Mutations in a minibinder against a DUF1318 domain-containing protein

The target is a bacterial DUF1318 domain-containing protein, possibly a single domain of it, and its binding site is almost entirely helical. All structures and binding outcomes here come from computational prediction, with nothing measured experimentally.

Target sequence: MLNKSSSLFAALVLGGAACGIKTNQIVIGQKTTLEKQLMGEAEPLSEEQMLVASVRSRGGGVHAGSADDLQSRAIAARRRQLYNRDDIGDLKVAGCLGEARGAILTIRPCDAPSEDLILLRKTLIDQENADRRAIIDWAIGIDPVLTVADRPQIVELYHRLILERAHPGDWYEGTDGTWAKK

Starting binder: QKKSSDSPEARSFLKFLAKRAIRKLKKAGIKPTKEEAVEFFKEIVAELQYEDAPELAEEAYDELS

In silico complex, binder last:
């Protein structure tokens, strides 16, 4: 019986579980399992050739009749995130997309984009936000400690992690609701 | 539920998305068959629920060939 309240996960991700020989040292280099999961750095989301694998074979563990498989949906979500990454990045540079609270990618006013670009922005935010939800659902569902009650804190963590990786000039909404550039 | 791309604007945008998908695969070093390109595009837009997505992907593939 897998119990999400297991303390084993907490012990593994806390400084002591990371073999912290220097327990009082401030070192920002250890990521929790959850942080890796959210950012696509944990297996199976970290697979190097994820896009190539999706095109060459659709049978690699995905079952059409089992579309509710949390892991399968998270893998597809990460694959689509990677597929959209360059376009989302370009639109963030242009100021046309920004990072709202709750780890929500949102449209921002920007100079006269073409009609295709206007529609593409809508598609990109819908896809990216759905992909983020699928990854959060997976991270909660496979974790021995996390539950749906933790989702608000998880989305705040996700927002912070996204902002840590944001490029200079990217727009974001801070915890106080104000928009700023990184 | 099911959407149609009967309007010229919707068809143009869906074909734009399909060409975008094919170009990205090629940029990644993948030389897709038409069937592979169609299946990939269907996955990319699955939540948009356009019933004519396969036909538009075939058209986009042919135009880029």
């Amino acid at each position: 019986m897998l119990n999400k309240s297991s303390s084993l996960f907490a012990a593994l991700v806390l400084g002591g579980a990371a073999c912290g020989i220097k327990t009082n040292q401030i070192v920002i280099g250890q990521k929790t399992t959850l942080e890796k999961q959210l950012m696509g750095e944990a297996e199976p989301l970290s697979e190097e050739q994820m896009l190539v694998a999706s095109v060459r074979s659709r049978g690699g563990g995905v079952h059409a009749g089992s579309a509710d498989d949390l892991q399968s949906r998270a893998i597809a979500a990460r694959r689509r995130q990677l597929y959209n990454r360059d376009d989302i990045g370009d639109l963030k540079v242009a100021g046309c997309l920004g990072e709202a609270r709750g780890a929500i990618l949102t449209i921002r006013p920007c100079d006269a984009p073409s009609e295709d670009l206007i529609l593409l922005r809508k598609t990109l935010i819908d896809q990216e936000n759905a992909d983020r939800r699928a990854i959060i659902d997976w991270a909660i569902g496979i974790d021995p400690v996390l539950t749906v009650a933790d989702r608000p804190q998880i989305v705040e963590l996700y927002h912070r992690l996204i902002l840590e990786r944001a490029h200079p000039g990217d727009w974001y909404e801070g915890t106080d609701g104000t928009w700023a550039k990184k | 539920q099911k959407k149609s791309s009967d309007s010229p604007e919707a068809r143009s945008f869906l074909k734009f998305l399909a060409k975008r998908a094919i170009r990205k695969l090629k940029k990644a070093g993948i030389k897709p068959t038409k069937e592979e390109a169609v299946e990939f595009f269907k996955e990319i837009v699955a939540e948009l629920q356009y019933e004519d997505a396969p036909e538009l992907a075939e058209e986009a593939y042919d135009e880029l060939s």

The site combines nonpolar side chains (L51, V55, L120) and the aromatic Y83 with acidic (D86, D87) and basic (R79, R80) residues. The 65-residue binder meets it with two helices and their connecting loop. Each variant is compared with the baseline, the best design so far, which is initially the starting binder.

(1) The predicted effect of A21L with K24T is, in a word, damaging, and greatly so. In the baseline, both first-helix residues contact target Y83, and K24 also forms salt bridges with target D86 and D87. The variant cannot be placed reliably. Threonine's lack of charge and leucine's added bulk may both contribute.

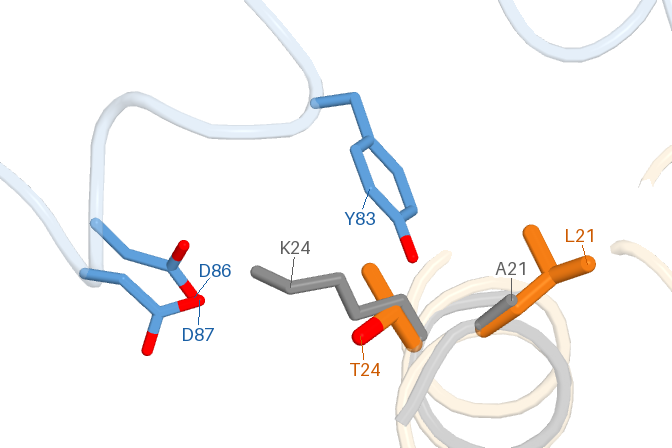
K24T and A21L overlaid on the earlier pose near target Y83, D86 and D87, with old side chains gray, new ones orange and target residues blue. Here and below, any dashes link polar atoms that lie close in one sampled model; the text follows the consensus of the predictions, so the two can differ.

(2) Swapping in K31N and E47D gives a stronger predicted binder. Loop position 31 has no persistent target contact before or after, while the shorter aspartate at 47, in the second helix, retains the salt bridge to target R80. These contacts do not explain the gain. Both mutations enter the baseline.

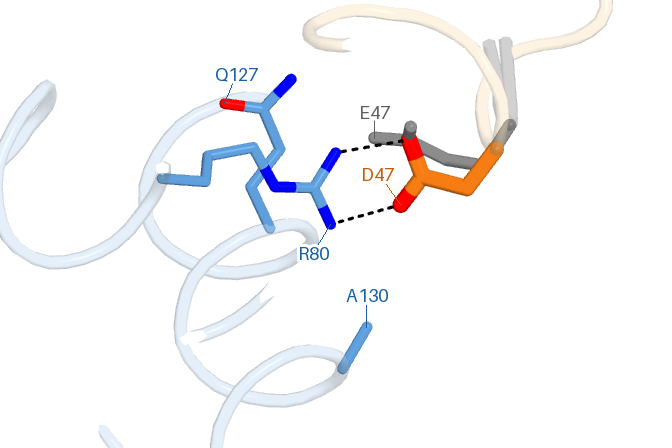
E47D with target R80, Q127 and A130.

(3) Computed against the new baseline, F13W with R20M is strongly negative for binding. In the first helix, F13 lies against target D116, L119 and L120, while R20 touches target Y83 and L120, hydrogen-bonds to N84 and pairs with D87. No dependable binding mode emerges. Methionine cannot replace those polar bonds, and tryptophan may fit poorly.

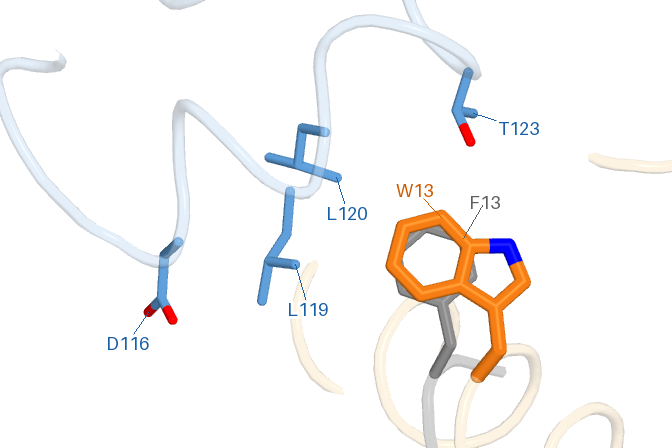
F13W with target D116, L119, L120 and T123.

(4) For F40R with the reversion D47E, the prediction is unfavorable by a wide margin. F40, in the second helix, spans target L51, V55 and Y83, whereas arginine only grazes Y83. The binder shifts, and its A21, L25 and I30 lose contacts. Since E47 still pairs with target R80, a charge on this nonpolar patch is the likelier cause.

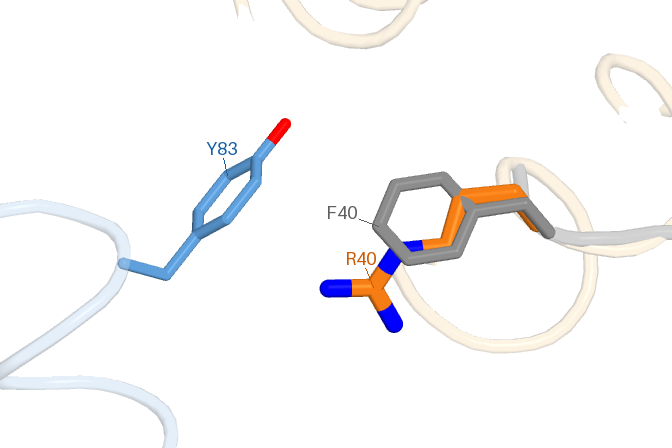
F40R with target Y83, the old binder overlaid on the new pose.

(5) Introducing K24N and L48R leaves a far weaker predicted binder, with no trustworthy placement. Second-helix L48 only brushes target T123 in the baseline, whereas K24 bonds to target D86, D87 and the backbone of Y83. Losing the lysine's charge and reach plausibly matters more, although neither mutation is isolated.

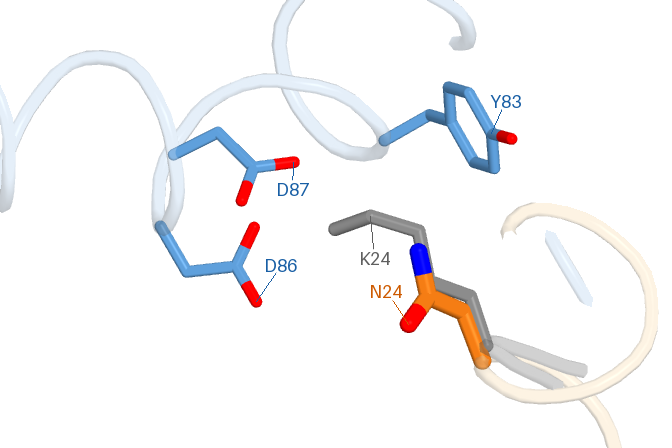
K24N overlaid on the earlier pose, with target Y83, D86 and D87.

(6) Relative to the baseline, R20M with D47E is computed to reduce binding. Methionine gives up the arginine's bonds to target N84 and D87, keeping only faint contacts. E47 no longer forms a salt bridge with target R80, and binder K24 loses its bridge to target D86. The polar network appears to loosen on both helices.

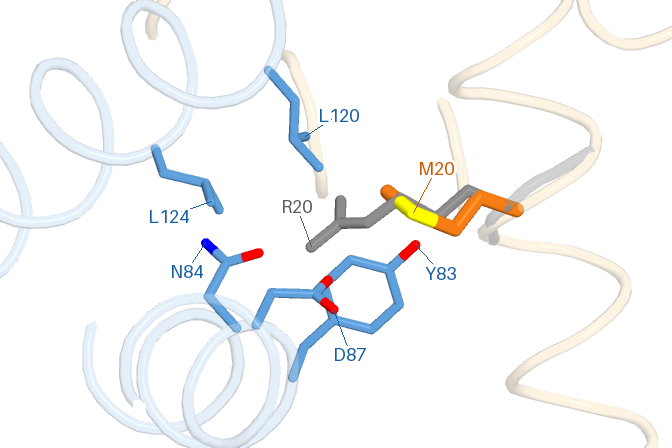
R20M with target Y83, N84, D87, L120 and L124.

(7) The modelled verdict on K24R with I44E is much worse, and the binder's position becomes uncertain. I44, in the second helix, rests against target R80 and Y83 and makes backbone hydrogen bonds to R80 and Q127. Glutamate probably suits this packing role poorly. Arginine preserves the charge at 24, but its bulkier tip may not fit as lysine does.

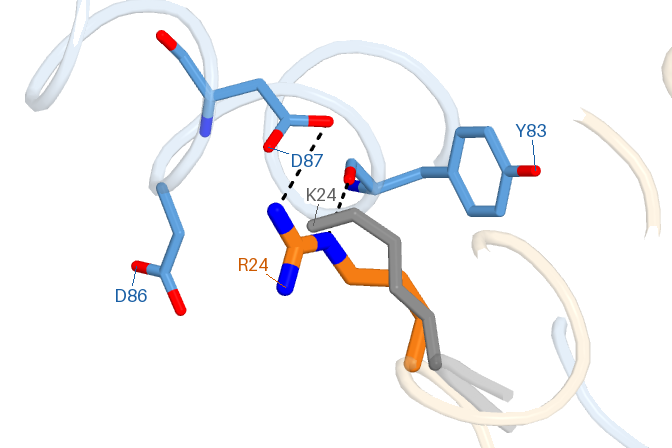
K24R with target Y83, D86 and D87.

(8) With F40H and L48R in place, the binder is predicted to be weaker. Histidine gives up the contacts with target L51 and V55 and only skims Y83, while R48 finds no lasting partner. Binder K27 gains a salt bridge to target D86, but binder R20, A21 and L25 lose contacts. A smaller, more polar ring seems a poor substitute at 40.

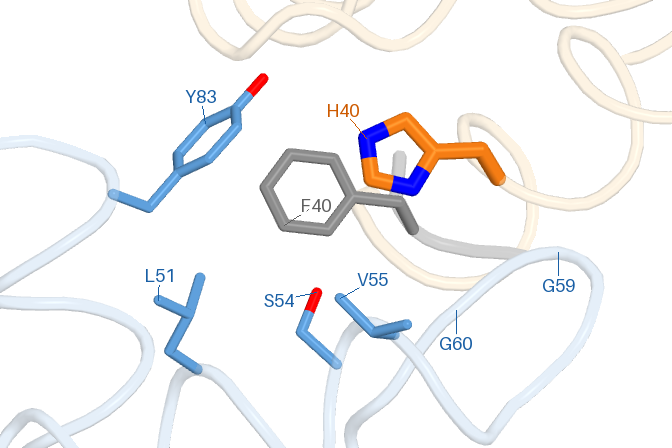
F40H with target L51, S54, V55, G59, G60 and Y83.

(9) Comparing A21D and E43D with the baseline gives a large computed loss of binding. The baseline's backbone hydrogen bond from A21 to target Y83 and salt bridge from second-helix E43 to target R79 give way to an unresolved arrangement. Aspartate may be too polar beside Y83, too short to reach R79, or both.

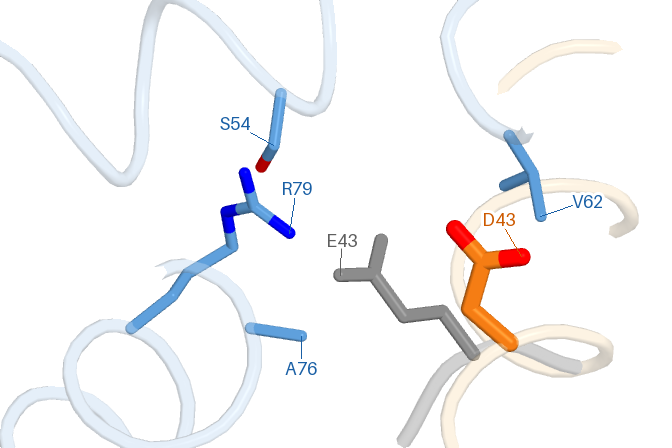
E43D overlaid on the earlier pose, with target S54, V62, A76 and R79.

(10) In a word, A21I with V45S is predicted to be detrimental. I21 keeps the backbone bond to target Y83 and adds packing there, while S45, in the second helix, loses valine's marginal contact with target Q127. Binder R20 loses target Y83 and N84, and binder F13 loses target L120. The larger residue at 21 may displace its neighbors.

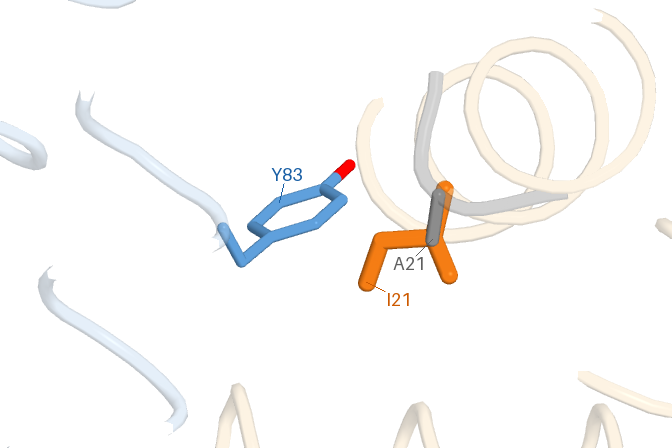
A21I with target Y83.

(11) Substituting L25Y and E43R yields a much weaker binder in the model. First-helix L25 sits against target L51 and V55, but tyrosine scarcely reaches V55. R43 forfeits the salt bridge to target R79, only brushing V55 and S57, and binder E36 and I44 also lose contacts. Charge reversal and disrupted packing are both plausible causes.

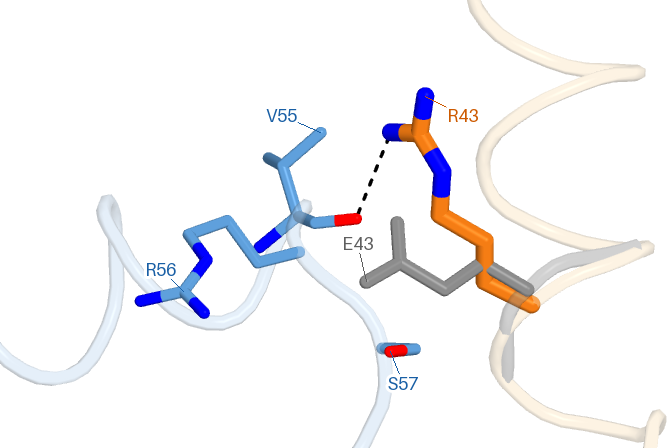
E43R with target V55, R56 and S57, the old binder overlaid on the new pose.

(12) Set against the baseline, F16M with A21Q sharply lowers predicted binding and produces no credible complex. Methionine removes the first-helix ring that covers target D116 and L120, and glutamine adds bulk beside target Y83. Every replacement of A21 so far is larger and accompanies a loss, suggesting limited room, though each comes with a second mutation.

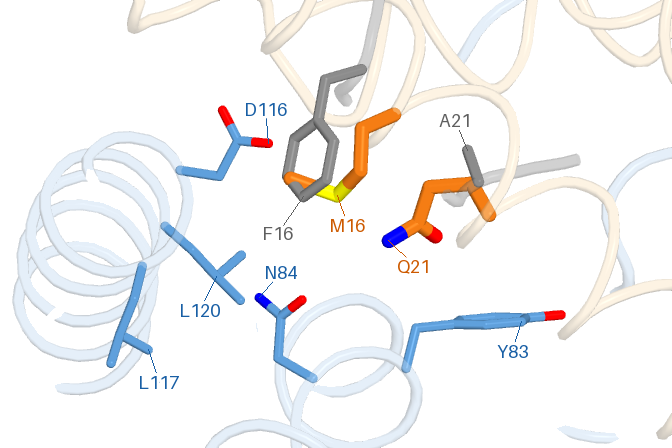
F16M and A21Q with target Y83, N84, D116, L117 and L120.

(13) The prediction for F13A with D47E is, in short, far poorer. Alanine retains target L119 but loses D116 and L120, and binder A21 and E43 lose their bonds to target Y83 and R79, respectively. E47 keeps its bridge to target R80, so the missing ring is the more probable explanation.

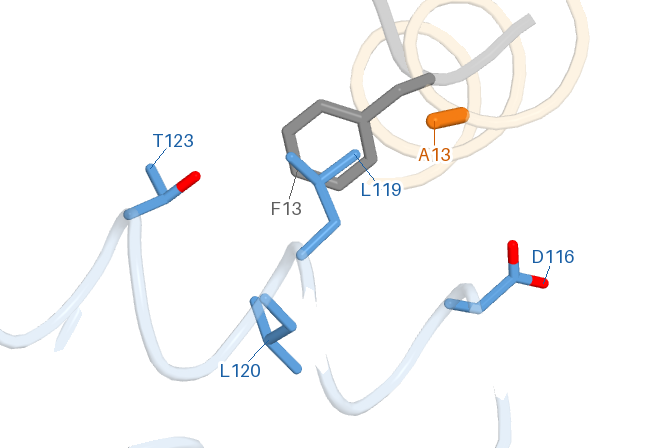
F13A with target D116, L119, L120 and T123.

(14) Exchanging in I44E and D47N makes the binder far weaker by prediction, with no settled orientation. Asparagine removes the charge that pairs with target R80, and glutamate replaces nonpolar packing against R80 and Y83. As in variant 7, an acid at 44 appears unsuitable despite the nearby arginine.

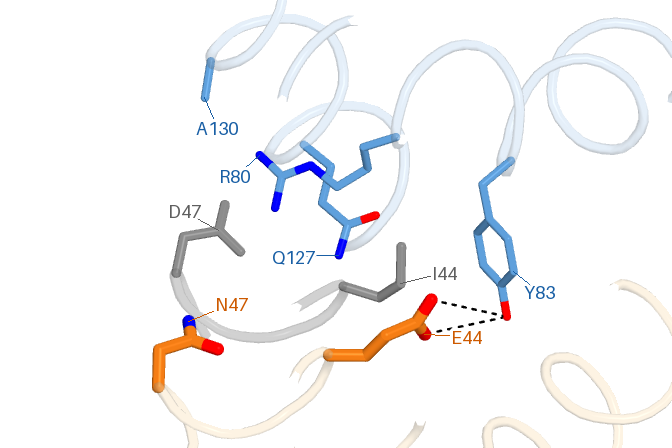
I44E and D47N with target R80, Y83, Q127 and A130.

(15) Computed alongside the baseline, F13Y with K24R is heavily negative for binding, and its placement is unreliable. Both mutations are conservative, yet tyrosine adds a hydroxyl to a ring facing target L119 and L120, and arginine reshapes the group pairing with target D86 and D87. Either site may demand a close fit.

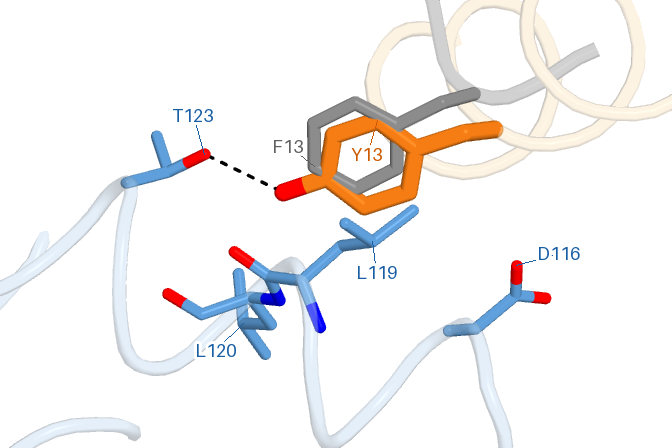
F13Y with target D116, L119, L120 and T123.

(16) The predicted effect of R23K with I44M is, in a word, beneficial. First-helix position 23 has no sustained target contact either way. M44 preserves the packing against target R80 and Y83 and the backbone bond to Q127, though not that to R80. Binder D47 gains a hydrogen bond to target Q127, while binder L25 loses target L51. Flexible, nonpolar methionine may fit better, but R23K could also contribute. Both mutations are kept.

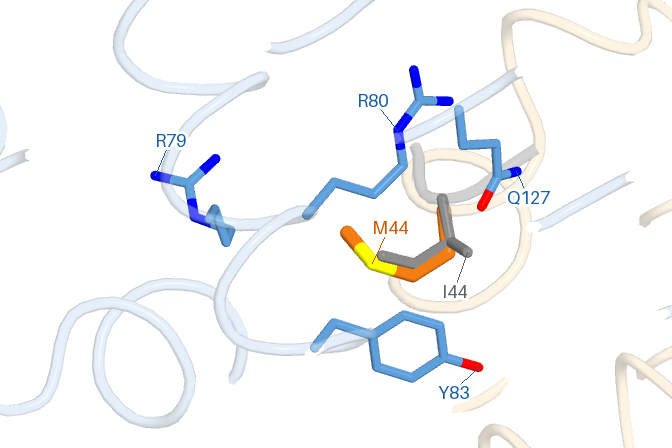
I44M with target R79, R80, Y83 and Q127.

Variant 16 is the best design overall, carrying R23K, K31N, I44M and E47D. It is predicted to bind far better than the starting binder, with a confidently modelled interface.

Final binder: QKKSSDSPEARSFLKFLAKRAIKKLKKAGINPTKEEAVEFFKEMVADLQYEDAPELAEEAYDELS

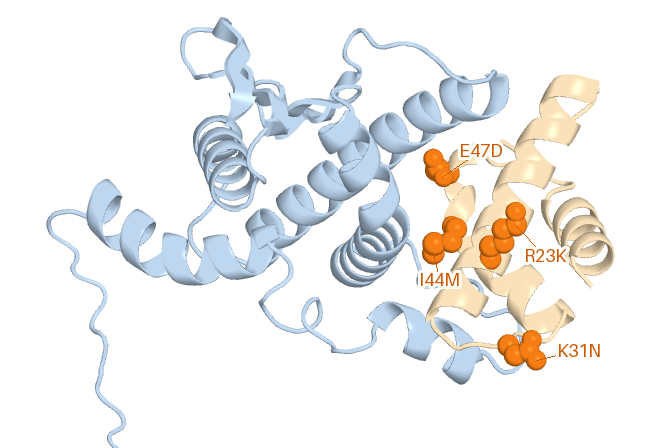
The final complex, with the target pale blue, the binder pale orange and side chains that differ from the start as orange spheres.

The predictions favor a binder that surrounds target Y83 and covers the nonpolar patches on either side. Binder F13 and F16 supply rings against target L120 and its neighbors, while F40, L25 and I30 gather around target V55. Beside Y83, position 21 appears to suit a small alanine, and position 44 a nonpolar side chain such as methionine.

They also favor complementary charges: binder R20 and K24 facing the target's acidic D86–D87 pair, binder E43 facing target R58 and R79, and binder D47 facing target R80. The changes to avoid are enlarging position 21, altering the ring at 13, placing polar or charged groups at 40 or 44, replacing K24, and removing or reversing the paired charges. Because every variant carries two mutations, these preferences remain inferences about individual positions.